Side-chain choices in a minibinder for 4-hydroxythreonine-4-phosphate dehydrogenase

The binder covers a surface of 4-hydroxythreonine-4-phosphate dehydrogenase, from Candidatus Pelagibacteraceae, made of a largely nonpolar beta strand and the helices and loops around it. Leucines, isoleucines and aromatic rings lie there alongside positively charged side chains.

Target sequence: MKNKIGFALINGPISKKHFLEKKFLGITEYLAHKTNTKNNEVMLIYNDKISVSPMTTHLPLKEVNKKIKTGMIVKKIKLINSFYKKYLNKKIKFAVCGLNPHCETVNKFSEEDKIIKPAIKILKRNKINVEGPLSADTLFMKKNIKKYDVFIGMYHDQVLGPIKALFGFNSINITLGLPFIRISPDHGPNNSMFGKNKSDPKSLIESLSFLKKIRAN

Starting binder, 65 residues: MTKAVKFVLEALKAVGFENLPDVQVFGSTPESIRKFREVRAPWMKGLDDDDFDQDGDWYIIRMRL

A model of the two together, with the target as the first chain:
């Protein structure tokens, strides 16, 4: 891999005070800035059954429709597809959510028509196995969980809500688009967990097991 | 050694990664932060020494794939 470093980082909780004083929202944004990969980062919530990725992460909902762009969706899905091919040797099927309820509006200029459908058309031309836009309210039903490998949302909770309801904390948070694979284990709500109470090691063990799997490939 | 680092070392043992030379664990102690900076790859040269929070009990695991 000429332009990618063949390693991974796993980081535990790090203080937000330090990053906010440096005008970063968190360590992900810091790492992207310091590695000159800003705006290339992709969140992938992964487990062995399915994964989800939101196209926007920590935006207010009212800003989401302004930030989703055809080119951005294409770029991020290509990056996820390349990740699965390279590290998991797996061809995957994507399901892409619409932004609007039931992918419907009385307006001819919906985000589905102007942004999402054009992105899907480009991705299909590039031989990526993708379907959508699909209605988010039924997408995570049992038959669809078996049909698709990666579910693409337009905003964070559209896909993180369902995956957490289905799998709890058994998924790992992978950051793509950096010059290395970064994993952020979910240690629960206690930011000072190592000094006060025993932490649940499950997310860290899942992260390490994942790296053991991709290293063996 | 911090509680976070001990926690990580136990998890590495549980998944069979203990004693692998390609796995490095760093914690929030001054010694560990200095050691992490010393093993930086060229792509990490932009990281400043004070960017890591020494007030927290954190860890970083670096693993060659």

All structures and outcomes here are computed predictions rather than measurements, and real binding may differ. Each step mutates the parent sequence, meaning the best design so far, and is compared with it.

1. L12N replaces a leucine in the binder's first helix that rests against target Leu208. If this mutation is made, binding is predicted to be compromised. The variant has no reliable placement on the target, so its contacts are unknown, but a polar amide is probably a poor partner for a leucine.

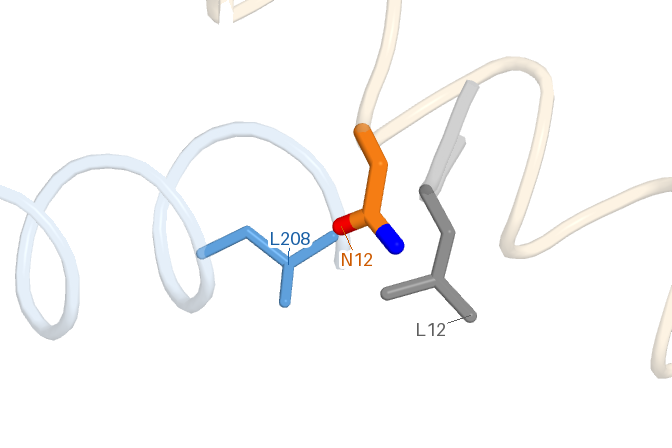
L12N beside target Leu208, with the old side chain gray, the new one orange and the target's residues blue. Each close-up shows one of several predicted models, with close polar atoms joined by dashes; the text follows the consensus of the predictions, so the two can differ.

2. A41R+G46D changes Ala41, in the binder's second helix and without a lasting target contact, and loop residue Gly46, which grazes target Lys34. What happens to predicted binding is that it goes down. No dependable bound structure emerges, and this step cannot say which new charged residue is responsible.

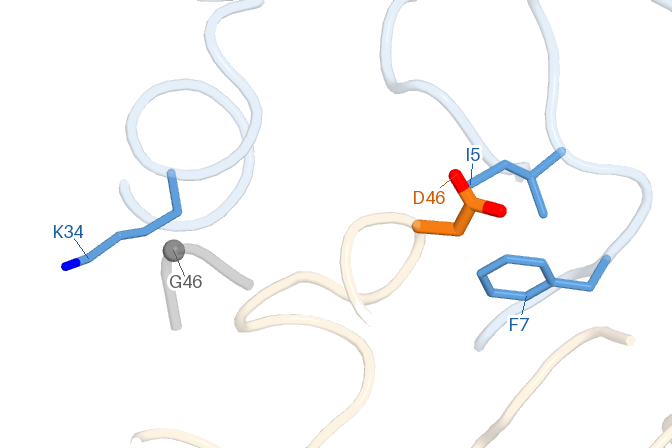
G46D, with the variant laid onto the parent's pose, near target Ile5, Phe7 and Lys34.

3. D53H alters a binder loop aspartate that lies against target His18. The variant's modelled binding underperforms that of the parent sequence. Its position on the target is uncertain, though a small carboxylate may suit the histidine better than another imidazole ring does.

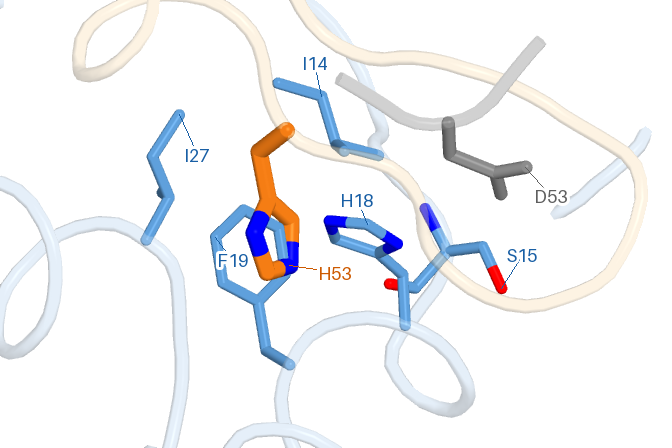
D53H, overlaid on the parent's pose, near target Ile14, His18 and Phe19.

4. M63R falls in the binder's second strand, where Met63 forms a backbone hydrogen bond with target Ala8 and touches target Leu211. In this variant, predicted recognition of the target is poorer. The complex cannot be modelled with confidence; a plausible reason is the cost of drawing a charge out of water onto a nonpolar patch.

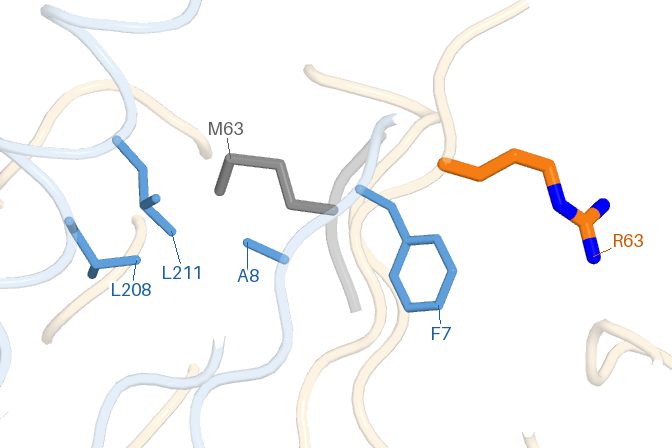
M63R, overlaid on the parent's pose, with target Phe7, Ala8, Leu208 and Leu211.

5. G16Y replaces a glycine just past the binder's first helix that only brushes target Lys212. The thing to know about G16Y is that it is expected to weaken the interaction. There are no trustworthy new contacts to explain this. Glycine allows backbone angles that other residues resist, and the loop may need them.

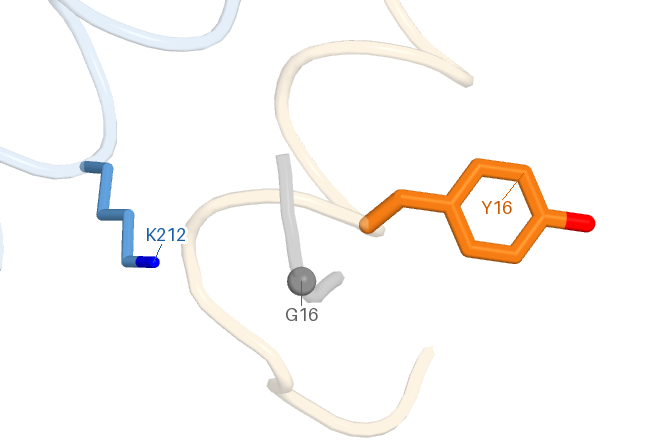
G16Y, overlaid on the parent's pose, beside target Lys212.

6. A11W+G16R changes the same glycine along with binder Ala11, which sits against target Leu204. With both mutations made, binding is predicted to suffer, and again the binder's placement is unresolved. Tryptophan may crowd a close helix contact, or the loop may miss its glycine, as step 5 also suggests.

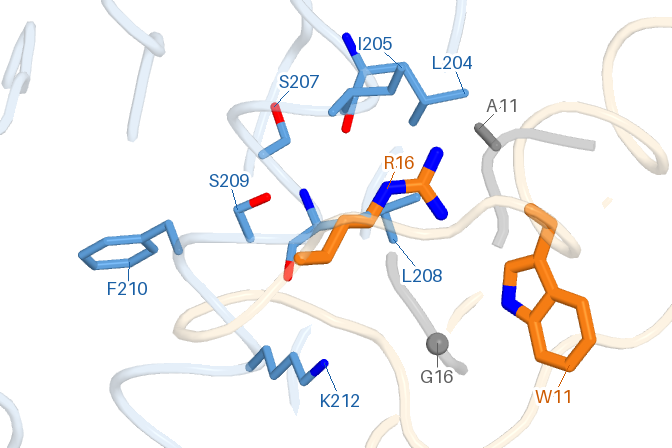
A11W+G16R, overlaid on the parent's pose, along target Leu204, Leu208 and Lys212.

7. A4M lengthens a residue early in the binder's first helix that touches target Phe194. Predicted binding stays about where it is. Met4 meets the same ring, while binder Tyr59 loses touch with it, so the extra length seems to offer no net gain. The starting design remains the parent sequence.

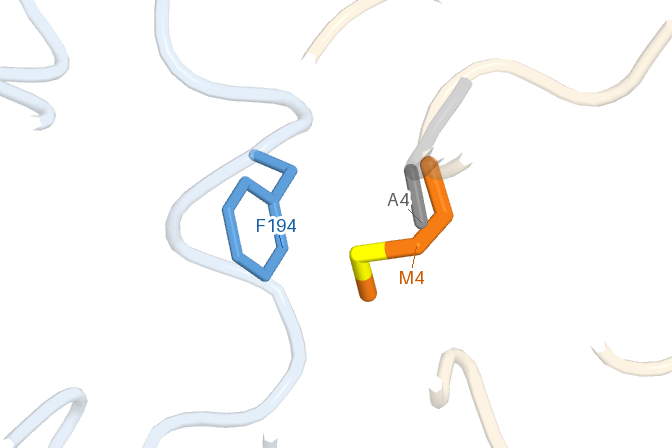
A4M beside target Phe194.

8. R40M replaces an arginine in the binder's second helix that has no consistent contact with the target. The variant's predicted binding outperforms that of the parent sequence by a wide margin. Met40 settles against target Phe7, Leu9 and Phe180, a nonpolar cluster that probably suits a flexible, uncharged side chain far better than a charged one. Nearby, binder Met44 gains target Leu31 and Lys34, and binder Lys45 forms a backbone hydrogen bond with that lysine. Binder Trp43 and Tyr59 lose target Phe180 and Phe194, respectively. R40M is carried forward.

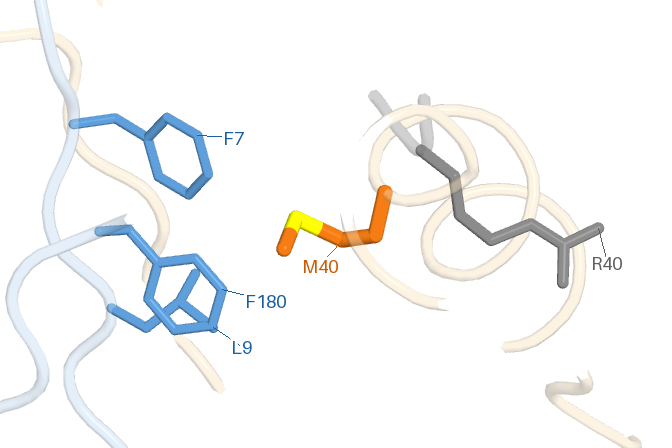
R40M with target Phe7, Leu9 and Phe180.

9. Y59K removes a binder loop tyrosine that lies against target Asn11, Gly12 and Leu204 and shares a backbone hydrogen bond with Gly12. Recognition of the target is computed to be poorer. Lys59 keeps only the backbone bond. Binder Asp22 and Phe52 gain packing against target Arg215 and Tyr30, respectively, but this apparently cannot replace the ring's contribution.

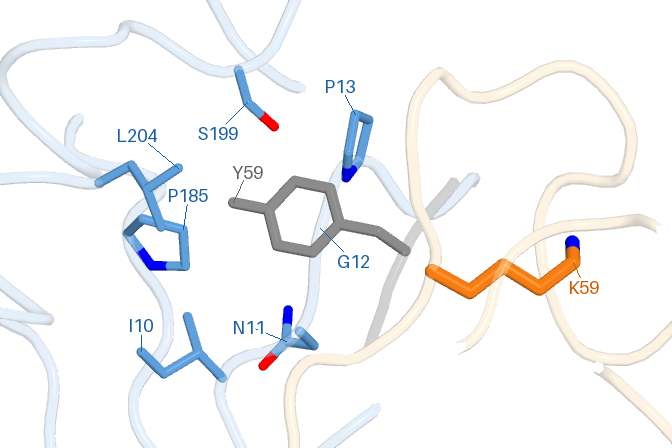
Y59K among target Ile10, Asn11, Gly12 and Leu204.

10. W43Y changes a binder loop tryptophan resting on target Phe7 and Pro179. The thing to know here is that the predicted interaction is left essentially alone. Tyr43 reaches both residues, suggesting that a smaller ring suffices, although binder Leu65 loses target Tyr87. The parent sequence keeps tryptophan.

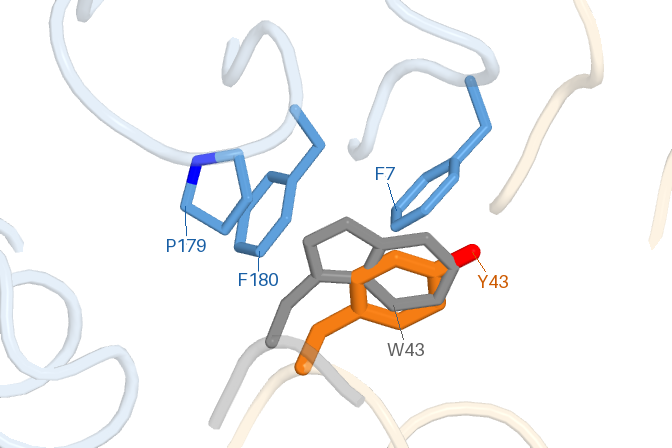
W43Y with target Phe7, Pro179 and Phe180.

11. G46D now comes alone, at a binder glycine whose backbone hydrogen-bonds to target Lys34. If it is made, binding is expected to be largely untouched. Asp46 keeps that bond without forming a salt bridge, and binder Tyr59 regains target Phe194. This points toward A41R as the difficulty in step 2, though the parent sequence has since changed. G46D is not kept.

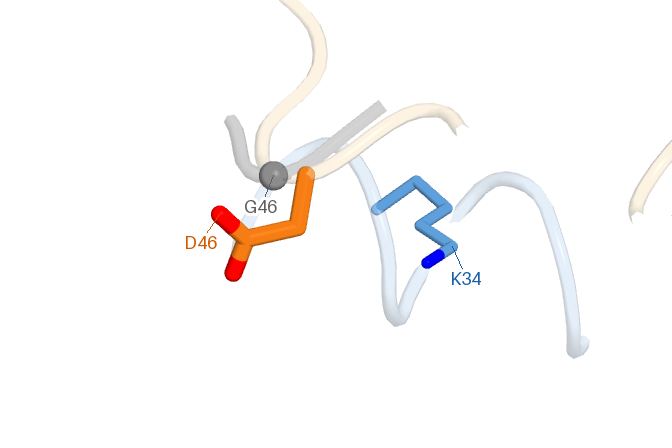
G46D beside target Lys34.

12. L20D replaces a binder loop leucine in only glancing contact with target Arg215. What happens to computed binding is that it goes up. Asp20 forms a salt bridge with Arg215, while binder Asp22 loses its own bridge to that arginine and binder Arg64 loses a backbone hydrogen bond to it. Position 20 is probably a better place from which to meet the charge. L20D joins the parent sequence.

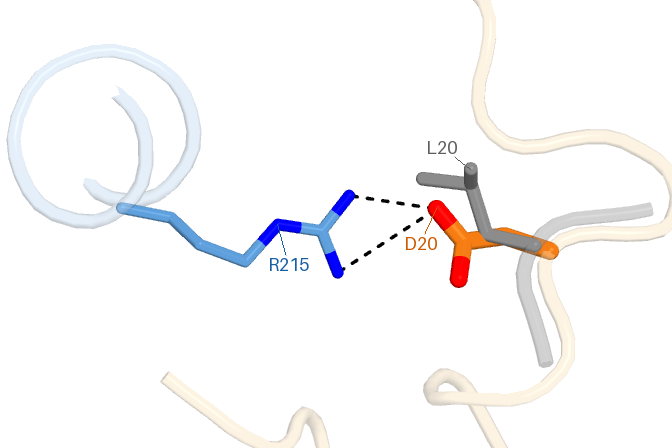
L20D beside target Arg215.

13. F17L+R64L changes binder loop residue Phe17, which contacts target Leu208, Lys212 and Arg215, and binder strand residue Arg64, which skims target Gly6, Phe7 and Arg215. In predicted binding, the variant outperforms the parent sequence. Leu17 retains target Leu208 and Lys212, and Leu64 lies against target Lys4. Binder Asp22 now forms salt bridges with target Lys4 and Arg215, and binder Val15 gains packing against target Lys212. Removing a positive charge near basic target residues may help, but neither mutation is tested alone. Both are carried forward.

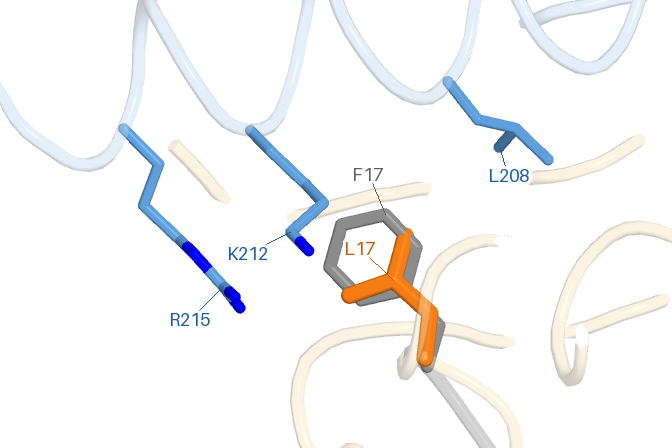
F17L with target Leu208, Lys212 and Arg215.

14. W43Y returns in the updated parent sequence, where binder Trp43 still touches target Phe7 and Pro179. Modelled recognition of the target is intact, at about the parent's level. Tyrosine again keeps both partners, supporting the view that either ring serves. The mutation is not adopted.

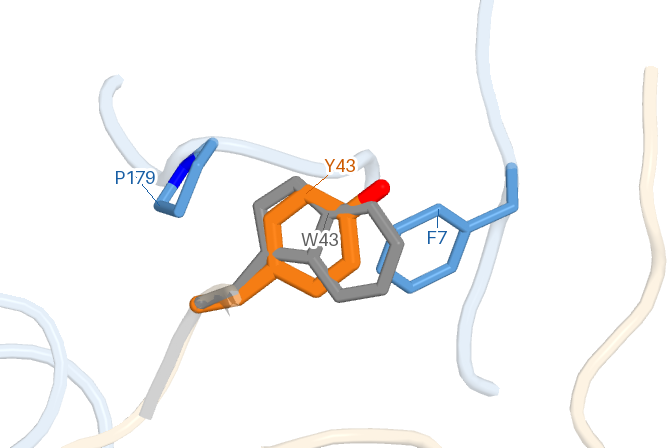
W43Y beside target Phe7 and Pro179.

15. W43V+M44L changes that tryptophan and its loop neighbour Met44, which contacts target Tyr30, Leu31 and Lys34. The point to note is that the pair leaves the predicted interaction much as it is. Val43 keeps target Pro179 and trades target Phe7 for Phe180, while Leu44 keeps target Leu31 and Lys34. This loop seems to accept nonpolar side chains of several shapes. The parent sequence stays.

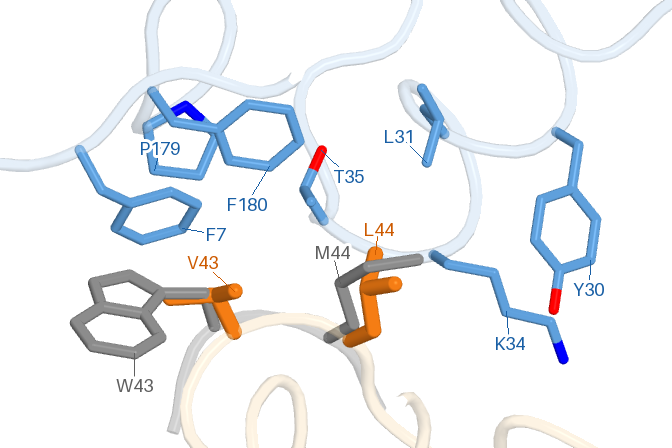
W43V+M44L among target Phe7, Tyr30, Leu31, Lys34, Pro179 and Phe180.

16. F36L+L47T alters Phe36 in the binder's second helix, which touches target Leu9, and binder loop residue Leu47, which touches target Lys34. If both are made, predicted binding is about unchanged. Thr47 keeps its partner, but Leu36 has no persistent contact. Binder Ala4 loses target Phe194 and binder Asp50 loses target His18 and Lys22, while binder Trp58 gains target Phe19. The lost contacts may be minor or offset by the gain. Neither mutation is kept.

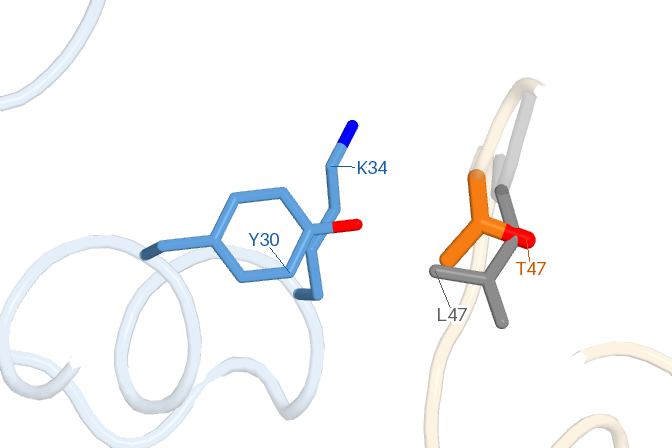
L47T near target Tyr30 and Lys34.

17. L17E+Y59Q replaces binder Leu17, which rests on target Leu208 and Lys212, and binder Tyr59, which here contacts target Ile10, Asn11, Gly12, His187 and Leu204 and hydrogen-bonds to His187. Predicted binding goes down sharply. Glu17 keeps target Lys212 and gains a salt bridge to target Arg215 but leaves Leu208, and Gln59 retains only the backbone bond to target Gly12. Contacts along the binder's first helix also shift, with its Ala4 and Phe7 both losing target Phe194. Lost nonpolar packing is the likely cause, in line with step 9, although each mutation's share is unknown.

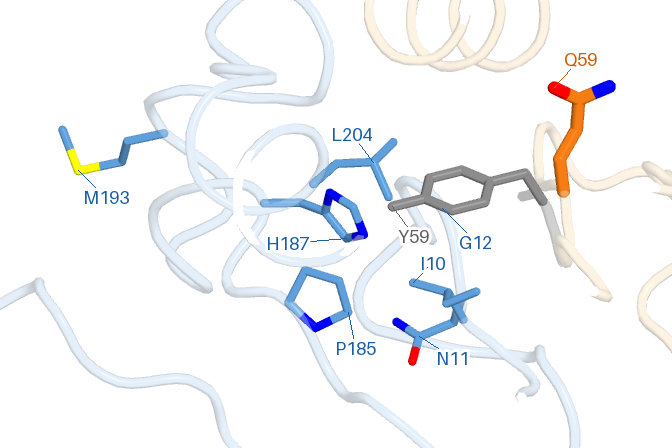
Y59Q among target Ile10, Asn11, Gly12, His187 and Leu204.

The best design overall is the one from step 13. It carries F17L+L20D+R40M+R64L, has a confidently modelled interface and is predicted to bind far better than the start.

Final sequence: MTKAVKFVLEALKAVGLENDPDVQVFGSTPESIRKFREVMAPWMKGLDDDDFDQDGDWYIIRMLL

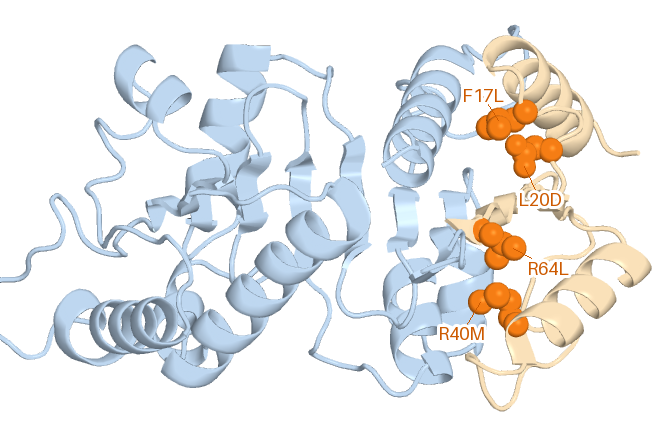
The whole final complex, with the target pale blue, the binder pale orange and the side chains that differ from the start as orange spheres.

The predictions favor a binder that pairs its backbone with the target's strand and covers the nonpolar surface around it. Binder residues 59, 61, 63 and 65 supply the backbone hydrogen bonds, along the stretch from target Gly12 to Ile5. The largest gain comes from methionine at binder position 40, against target Phe7, Leu9 and Phe180. Tyrosine is preferred at binder position 59, methionine at 63 and leucine at 12, and the best design has a nonpolar residue at 17 facing target Leu208.

At the target's basic edge, the predictions favor aspartate at binder position 20 to meet target Arg215, and leucines at 17 and 64 as a pair. There is latitude at binder positions 4, 36, 43, 44, 46 and 47, where replacements, some tried only in pairs, can leave predicted binding about the same.

The changes to avoid are chiefly charged or polar side chains in place of the packing residues at binder positions 12, 40, 59 and 63, along with histidine at 53 and a bulky replacement for Gly16. Tryptophan at 11, glutamate at 17 and arginine at 41 are also suspect, though each appears only alongside another mutation.